# Fitting an antibody to a helical face of a Rhizobium DUF982 protein

The site on this target, a DUF982 domain-containing protein from Rhizobium, poses a mixed chemical problem. Its helices expose aromatic and aliphatic side chains alongside small polar groups, and the neighboring loops carry arginines. A binder has to cover the nonpolar surface while accommodating groups that give up favorable interactions with water when buried.

The target sequence, which may be one domain of the protein, is: MGSVINVGFSLIWETPVVIHKGDFCTRAIDGPREALRYLQRDFGRRSGQLYWSAVYSCMMALRYRSAPELARKYFIIACGSARIDVD

The starting binder is an antibody Fv: VH: QVQLVQSGAEVKKPGASVKVSCKASGYSFTSAYFHWVRQAPGQGLEWMGTIDPLIGFKNYAQKFQGRVSMTRDTSTSTVYMELSSLRYEDTAVYYCARTDIDIPDDPDTISDDTLEYWGQGTLVTVSS VL: QSVLTQPASVSGSPGQSITISCTGTSSDVGDFDYVSWYQQHPGKAPKLMIYEDSKRASGVSSRFSGSKSGNTASLTISGLQAEDEADYYCFSYANREDGVFGGGTKLTVL

Predicted complex (target, then binder):
Amino acid sequence: MGSVINVGFSLIWETPVVIHKGDFCTRAIDGPREALRYLQRDFGRRSGQLYWSAVYSCMMALRYRSAPELARKYFIIACGSARIDVD
Amino acid sequence: QVQLVQSGAEVKKPGASVKVSCKASGYSFTSAYFHWVRQAPGQGLEWMGTIDPLIGFKNYAQKFQGRVSMTRDTSTSTVYMELSSLRYEDTAVYYCARTDIDIPDDPDTISDDTLEYWGQGTLVTVSS
Amino acid sequence: QSVLTQPASVSGSPGQSITISCTGTSSDVGDFDYVSWYQQHPGKAPKLMIYEDSKRASGVSSRFSGSKSGNTASLTISGLQAEDEADYYCFSYANREDGVFGGGTKLTVL
């Protein structure tokens, strides 16, 4: 696993998380930075342990440049708990 | 089968600290959140906070910030709650509880409001 | 800040239906997260009955049902039985605050 090098501490997931509304893809989240923005700006259910674990894991991945795929896993879990359709 | 076994009853003086343990068995320790909930005599349930033992994330109820510390030991599958600067009003039964976070192939079944497995409770009495 | 208000007690006769309410004190409609319900008999640990507002936990009788409308969740017990006599608590992560239990409701079966 490894990140594609870009400016600063950004990390990219090997497979983006794709958010759907009905049959349509509305957004692709490609890493912990965009996931964190989504969690903090666009996420309806911004409470509960699964939400906070997703925020925490994305922050830790960005801060320490480690475990980006664990952050992806927690992001998917948080989406599921909020009943947001993802791939 | 999941079982949560807590440490035994304790009597403490005001100003002391208490550390309650909760040993989990019958499952993967790092695939769950652990909650601590207390109940003073004749009173309702009070949520104290959680620990996610996989990533070390801890979320403490605001009322207990600065007095509570939750830790884990993955080698013994045990979570701990330590409450410091004890007062008489801290006399209560302290419960650990578990929420599973294992992802099946269907994340729509995952919920964090499911304190499904509970320990037997630990009575902590604060008296002089 | 958020408080989940429950009636202190409710009662019913065997075979009747009763409903226990759980109302958030926040003015923010729809800010409540999922609500779960717990049953506690004297001297015992709580037992999960309902989660995600209306889903029954494994092994829980179909006599127990949950619902939520606006800022109020409800636990309904139909076909009331003596063994249902217990304390009942709601729980939620309302308003981005800590997890919060309601104050509890003592159900008496007469």

Residues are numbered sequentially along each chain, not by an antibody convention. All structures and binding outcomes here are computed, and none is measured.

At the outset, heavy-chain Tyr33 lies against target Gln49, Leu50 and Ser53, while heavy-chain CDR-H2 covers target Trp52, Tyr56 and Tyr74. The long CDR-H3 reaches target Ile77. Heavy-chain Asp112 and light-chain Asp33 pair with target Arg45, and light-chain Glu52 with target Arg83.

Each mutant is built on the best design so far, the incumbent, and its mutations are kept only if it is predicted to bind better.

## Heavy-chain P104S + D106E

Predicted binding after P104S + D106E is better than that of the starting design, so this mutant becomes the incumbent. Both positions lie in CDR-H3 and previously held no steady contact. Ser104 now grazes target Lys73, while Glu106 stays free. Heavy-chain Pro107 gains target Ile77, but heavy-chain Ile101 loses target Leu50 and Tyr74, and heavy-chain Ile103 loses Lys73. Removing a proline may let the loop settle differently, though the contacts do not explain the gain.

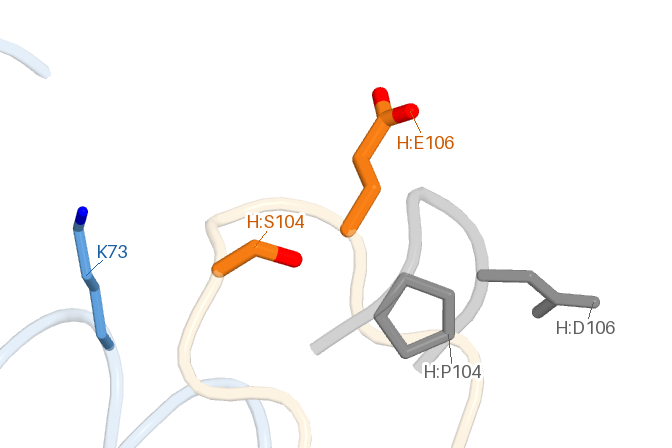
Heavy-chain P104S + D106E near target Lys73, with the old binder laid onto the new pose, old side chains in gray, new ones in orange and target residues in blue. Each close-up shows one of several predicted models, with close polar atoms joined by dashes; the text counts only contacts that most of the models share.

## Heavy-chain I103W + light-chain R96H

Following I103W + R96H, the complex shows essentially unchanged predicted binding, and the incumbent stays. Heavy-chain Trp103 keeps the isoleucine's contacts with target Tyr74 and Ile77 and adds Lys73. In CDR-L3, light-chain His96 rests against target Arg46, whereas Arg96 only brushed Arg46, Ser47 and Trp52. Position 103 seems to have room for a larger hydrophobe, but the added contact brings this pair no net benefit.

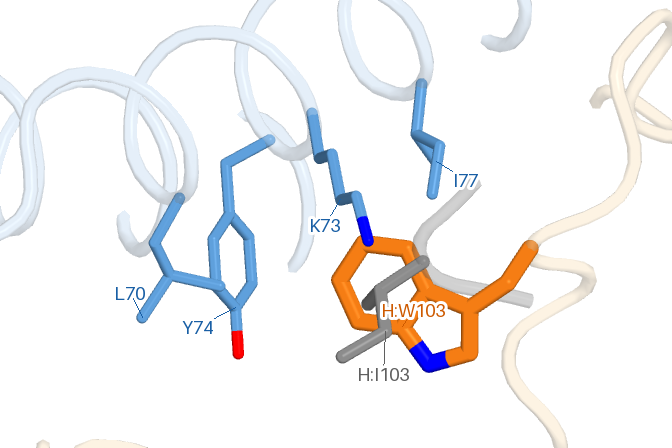
Heavy-chain I103W with target Leu70, Lys73, Tyr74 and Ile77.

## Heavy-chain S111G + D112Q

Incorporating S111G + D112Q is predicted to reduce affinity sharply, and the mutant cannot be placed reliably on the target. In the incumbent, heavy-chain Ser111 hardly meets target Leu50. Asp112, however, forms a salt bridge with target Arg45 and hydrogen-bonds to the backbone of Gln49 and Leu50. These residues begin a helix, where exposed amide groups suit a carboxylate. Longer, neutral glutamine probably fills that role poorly, and glycine may also loosen the loop.

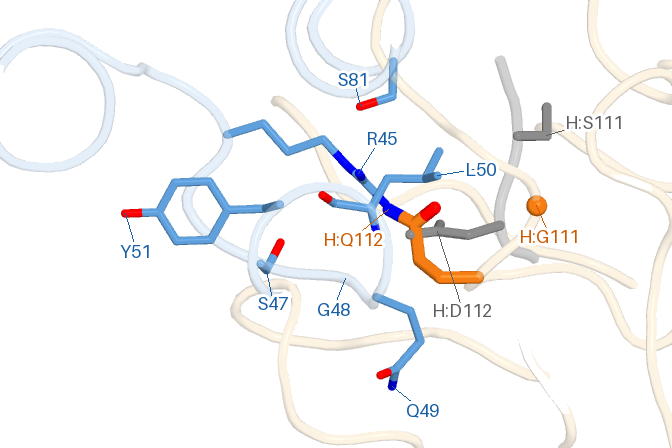
Heavy-chain D112Q + S111G laid onto the earlier pose, with target Arg45, Ser47 through Tyr51, and Ser81.

## Heavy-chain D52A + D105W

Here D52A + D105W is examined. Predicted binding is greatly diminished, and no dependable pose emerges. Heavy-chain Asp52, in CDR-H2, accepts hydrogen bonds from target Ser53 and Tyr74 in the incumbent, which alanine's methyl group cannot do. Heavy-chain Asp105 only skims target Lys73 and Ile76, but tryptophan adds bulk and removes a negative charge near a basic stretch. Either mutation could be responsible.

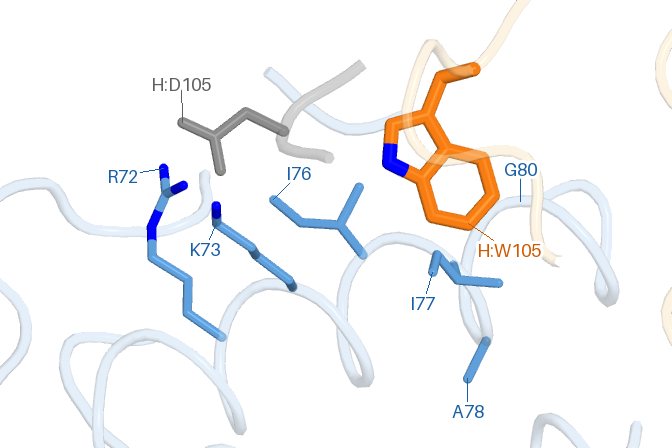
Heavy-chain D105W laid onto the earlier pose, with target Arg72, Lys73, Ile76, Ile77, Ala78 and Gly80.

## Heavy-chain I55L + light-chain Y93S

Modelled binding after I55L + Y93S is far worse than that of the incumbent, with no trustworthy placement. Heavy-chain Ile55 normally nestles among target Ser53, Tyr56 and Tyr74, and light-chain Tyr93 covers target Gly48 and Gln49. Leucine preserves hydrophobicity but moves the branch point, while serine removes a whole ring. Losing that broad surface is a plausible cost, although a poorer fit at position 55 could contribute too.

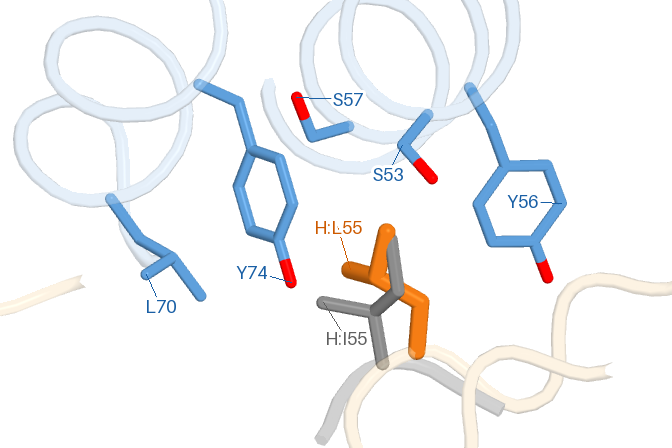
Heavy-chain I55L with target Ser53, Tyr56, Ser57, Leu70 and Tyr74.

## Heavy-chain P107S + light-chain F32L

Following P107S + F32L, the complex shows improved predicted binding, and both mutations pass into the new incumbent. Heavy-chain Pro107 lay against target Ile76 and Ile77, and light-chain Phe32, in CDR-L1, met target Arg45 through packing and a backbone hydrogen bond. Neither replacement makes steady contact. Light-chain Asp33, however, regains its salt bridge with Arg45. Better charge pairing may outweigh the lost packing, but neither mutation can be credited alone.

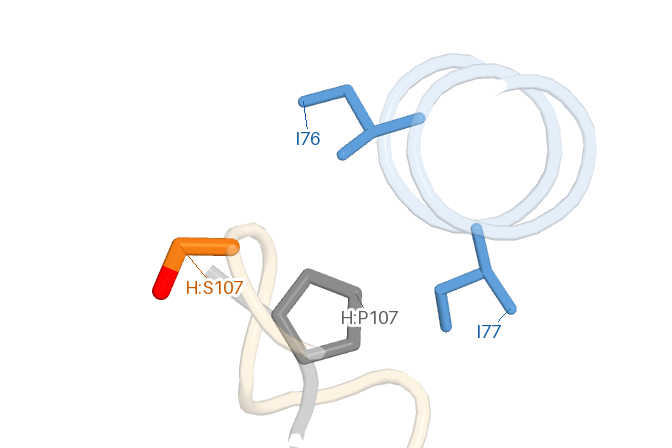
Heavy-chain P107S with target Ile76 and Ile77.

## Heavy-chain D102G + S111R

Incorporating D102G + S111R is expected to reduce affinity substantially. Heavy-chain Asp102 had only a faint contact with target Ile77, and glycine has none. Arg111 just reaches target Leu50, which Ser111 no longer did, and heavy-chain Ile110 gains target Gly80. These small shifts do not explain the drop. Possibly glycine destabilizes CDR-H3, or the more positive loop suits an arginine-bearing site poorly.

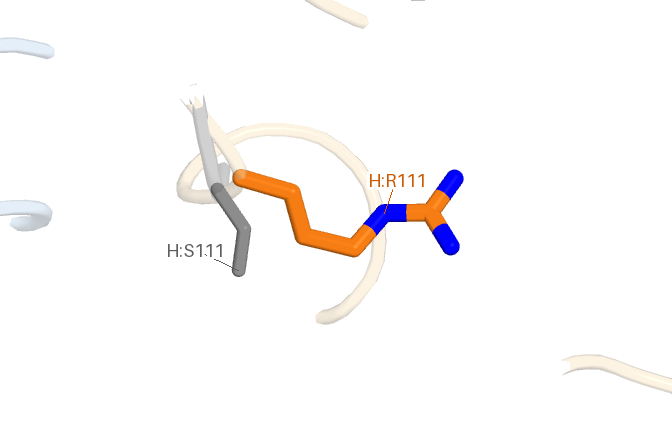
Heavy-chain S111R, with no target residue close enough to be drawn.

## Heavy-chain D52E + light-chain Y93K

Here D52E + Y93K is examined. Computed binding is severely diminished, and the pose becomes uncertain. Glutamate keeps the charge of heavy-chain Asp52, but its extra methylene may misalign the hydrogen bonds to target Ser53 and Tyr74. Light-chain Tyr93, which lies against target Gly48, Gln49 and Trp52, gives way to a flexible cation not far from Arg45. Both positions have now been changed in more than one weak mutant, though never alone.

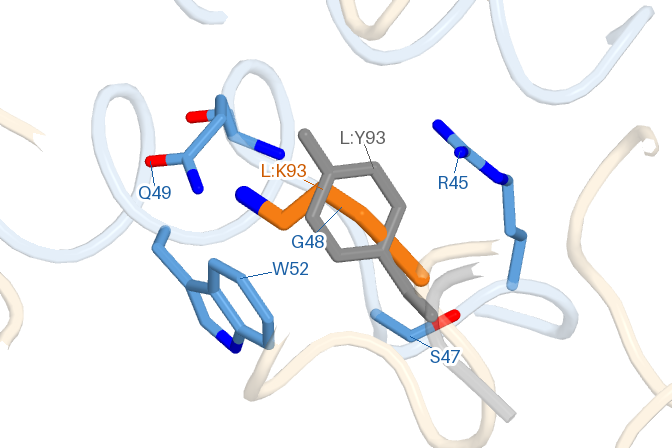
Light-chain Y93K laid onto the earlier pose, with target Arg45, Ser47, Gly48, Gln49 and Trp52.

## Heavy-chain L54N + D108E

Predicted binding after L54N + D108E is much worse than that of the incumbent. Heavy-chain Asn54 hydrogen-bonds to target Tyr74 where leucine leaned on it, and position 108 makes no steady contact either way. Heavy-chain Ile103 also loses Tyr74, while heavy-chain Ile55 gains target Ser53. The likely lesson is that a new hydrogen bond, which must compete with water, need not repay lost nonpolar cover on an aromatic ring.

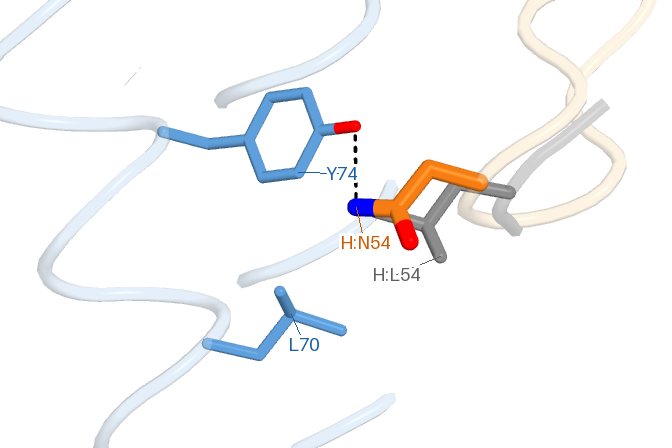
Heavy-chain L54N with target Leu70 and Tyr74.

## Heavy-chain Y33N + S104A

Following Y33N + S104A, the complex shows badly impaired predicted binding and no settled geometry. In the incumbent, heavy-chain Tyr33 of CDR-H1 spans target Gln49, Leu50 and Ser53, hydrogen-bonding to Ser53 and the Gln49 backbone. Asparagine can form hydrogen bonds but lacks the ring's reach and surface. Since heavy-chain Ser104 merely grazes target Lys73, position 33 is the likelier cause.

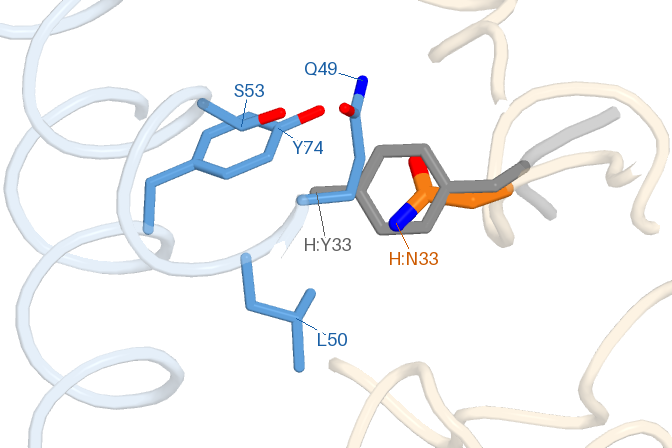
Heavy-chain Y33N with target Gln49, Leu50, Ser53 and Tyr74.

## Heavy-chain Y33L + F57V

Incorporating Y33L + F57V is predicted to reduce affinity markedly. Heavy-chain Leu33 retains target Gln49 and Leu50 but loses Ser53 and the tyrosine's hydrogen bonds. Val57 still meets target Trp52 and Tyr56, as phenylalanine did, and adds a backbone hydrogen bond to Gln49. Light-chain contacts with target Arg45 and Ser47 thin out as well. Smaller aliphatic groups can evidently reach many of the same partners, but probably cover them less well than rings.

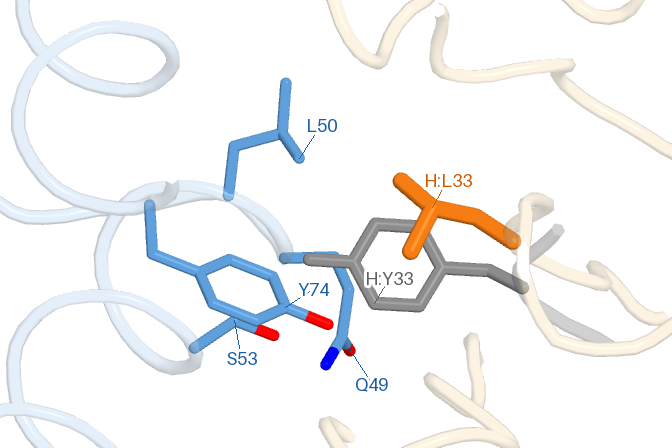
Heavy-chain Y33L with target Gln49, Leu50, Ser53 and Tyr74.

## Heavy-chain F29S + light-chain D33E

Here F29S + D33E is examined. Predicted binding is diminished by the pair. Light-chain Glu33 preserves the aspartate's salt bridge to target Arg45 and hydrogen bond to Ser47. Heavy-chain position 29 has no steady contact before or after, but phenylalanine there commonly supports CDR-H1 from within. Its removal might explain the shifts nearby: heavy-chain Ser31 gains a hydrogen bond to target Tyr74, while heavy-chain Leu54 loses that ring and Asp52 loses its bond to target Ser53.

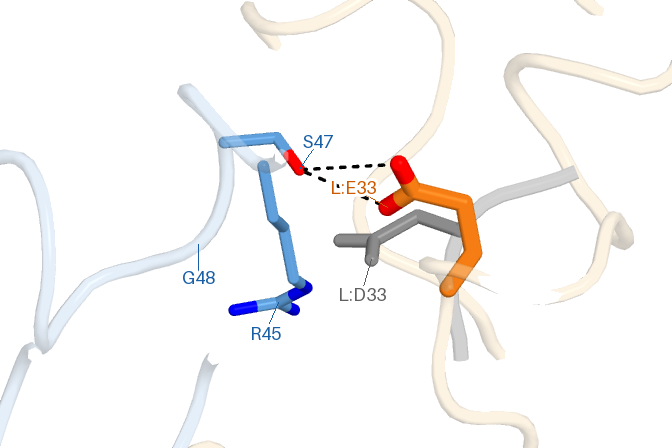
Light-chain D33E with target Arg45, Ser47 and Gly48.

## Heavy-chain F57Y + I103R

Computed binding after F57Y + I103R is far worse than that of the incumbent. Heavy-chain Tyr57 keeps the phenylalanine's contacts with target Trp52 and Tyr56. Arg103, by contrast, abandons the patch of target Leu70, Lys73, Tyr74 and Ile77 that isoleucine occupied, and heavy-chain Tyr33 loses its hydrogen bonds. Given that tryptophan appeared tolerable at 103, the probable problem is a positive charge on greasy surface beside a lysine.

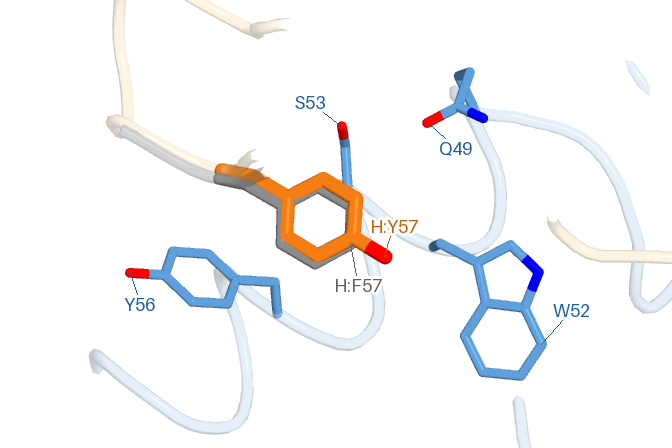
Heavy-chain F57Y with target Gln49, Trp52, Ser53 and Tyr56.

## Heavy-chain Y33K + I55V

Following Y33K + I55V, the complex shows strongly impaired predicted binding, without a credible pose. Lysine replaces the heavy-chain ring lying over target Gln49, Leu50 and Ser53 with a charge that would be costly to bury. Valine shortens heavy-chain Ile55, which contacts target Tyr56 and Tyr74. Both mutations plausibly erode the central packing.

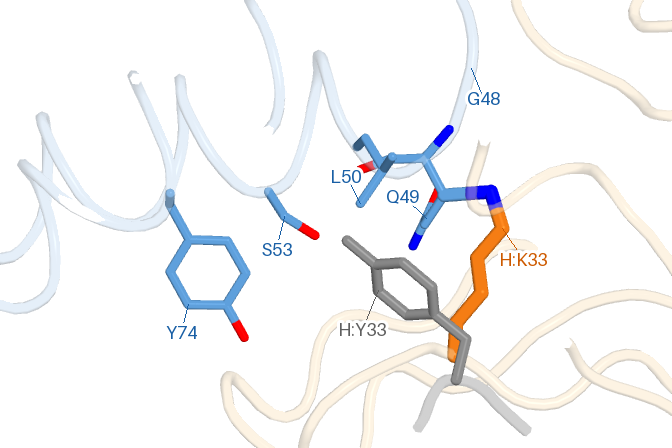
Heavy-chain Y33K with target Gly48, Gln49, Leu50, Ser53 and Tyr74.

## Heavy-chain T109L + light-chain D33E

Incorporating T109L + D33E is expected to reduce affinity considerably. Heavy-chain Leu109 meets target Gly80 as threonine did, and light-chain Glu33 again holds target Arg45 and Ser47. The losses occur elsewhere, including the salt bridge from light-chain Glu52 to target Arg83 and the contact of heavy-chain Ile103 with target Tyr74. Both mutants carrying D33E fare poorly, so the longer acid may nudge the interface out of register, although its partner mutations could be to blame.

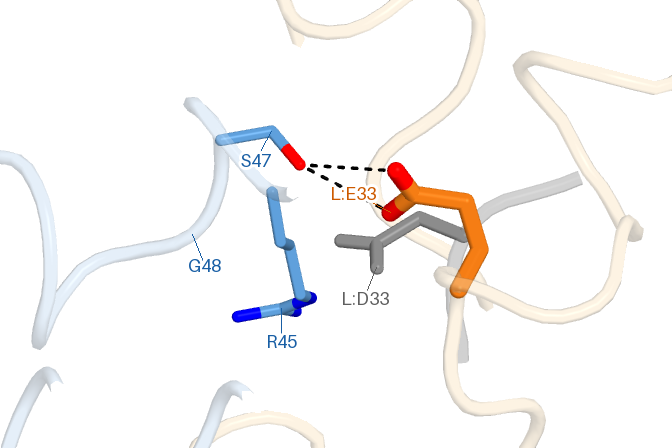
Light-chain D33E with target Arg45, Ser47 and Gly48.

## Heavy-chain T50I + light-chain D33K

Here T50I + D33K is examined. Modelled binding is greatly diminished, and the antibody adopts a different pose. Heavy-chain Ile50 loses the threonine's packing and hydrogen bond with target Gln49. Light-chain Lys33 leaves target Arg45 and Ser47 and pairs with target Glu34 instead. Repulsion from Arg45 is a reasonable explanation, and the new salt bridge belongs to an arrangement predicted to be much weaker.

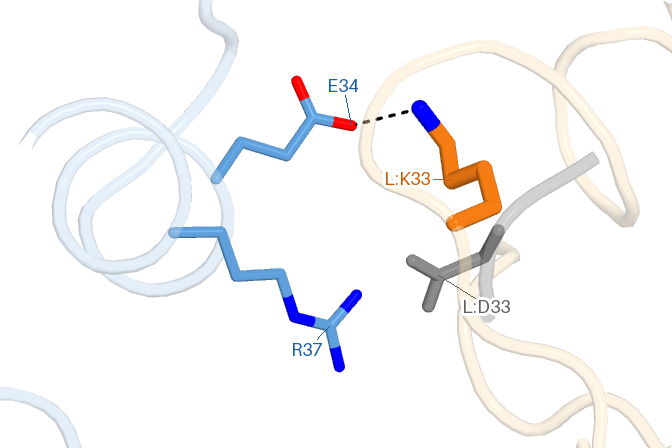
Light-chain D33K with target Glu34 and Arg37, the old binder laid onto the new pose.

## Heavy-chain Y33F + S107P

Predicted binding after Y33F + S107P is better than that of the incumbent, which this mutant replaces. Heavy-chain Phe33 gives up the tyrosine's hydrogen bonds yet still covers target Gln49, Leu50 and Ser53. Set beside the asparagine, leucine and lysine mutants, this suggests that the ring matters more than the hydroxyl.

Restored heavy-chain Pro107 meets target Ile76 and Ile77, where serine had no steady contact. Heavy-chain Asp105 gains a salt bridge to target Arg72 and contact with Lys73, and heavy-chain Asp52 settles against target Tyr74. Proline has now been both removed and restored in improved mutants, so its own contribution remains unresolved.

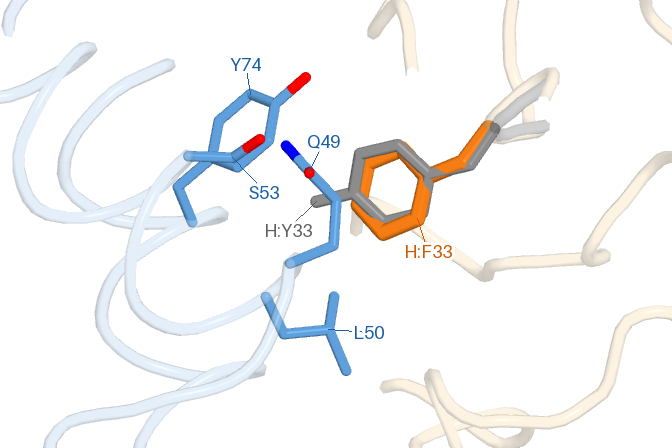
Heavy-chain Y33F with target Gln49, Leu50, Ser53 and Tyr74.

## Heavy-chain F33K + F57I

Following F33K + F57I, the complex shows severely impaired predicted binding and cannot be modelled with confidence. The mutations remove the heavy-chain ring over target Gln49, Leu50 and Ser53, along with the ring against target Trp52, Ser53 and Tyr56. The outcome agrees with the earlier losses on placing lysine at 33 or valine at 57, without separating the two effects.

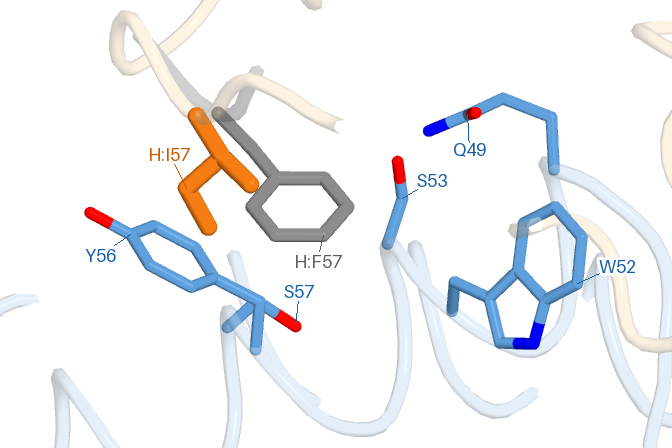
Heavy-chain F57I laid onto the earlier pose, with target Gln49, Trp52, Ser53, Tyr56 and Ser57.

## What this target wants from a binder

The best design overall is the Y33F + S107P mutant: VH: QVQLVQSGAEVKKPGASVKVSCKASGYSFTSAFFHWVRQAPGQGLEWMGTIDPLIGFKNYAQKFQGRVSMTRDTSTSTVYMELSSLRYEDTAVYYCARTDIDISDEPDTISDDTLEYWGQGTLVTVSS VL: QSVLTQPASVSGSPGQSITISCTGTSSDVGDLDYVSWYQQHPGKAPKLMIYEDSKRASGVSSRFSGSKSGNTASLTISGLQAEDEADYYCFSYANREDGVFGGGTKLTVL

It differs from the start by heavy-chain Y33F + P104S + D106E and light-chain F32L, with heavy-chain 107 back at proline. Its predicted binding is far better than the starting design's, and its modelled interface is confident.

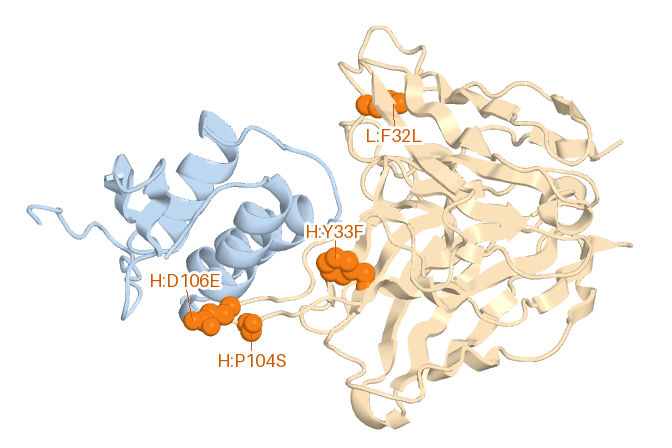
The whole final complex, with the target in pale blue, the binder in pale orange and the side chains that differ from the start as orange spheres.

Because mutations come in pairs, the preferences at single positions are inferences. The predictions favor aromatic rings at heavy-chain 33 and 57 and light-chain 93, covering the target from Gly48 to Tyr56. Around target Tyr74, they favor nonpolar side chains at heavy-chain 54, 55 and 103, with heavy-chain Pro107 and Ile110 extending the cover to target Ile77.

For polar partners, the predictions favor short acids: heavy-chain Asp52 for target Ser53 and Tyr74, heavy-chain Asp112 for target Arg45 and the start of the helix, and light-chain Asp33 for target Arg45 and Ser47. Heavy-chain Asp105 and light-chain Glu52 complement target Arg72 and Arg83.

The predictions argue against adding positive charge at these contact positions, shrinking the central rings, trading nonpolar cover for a hydrogen bond, or assuming that a longer acid can stand in for aspartate.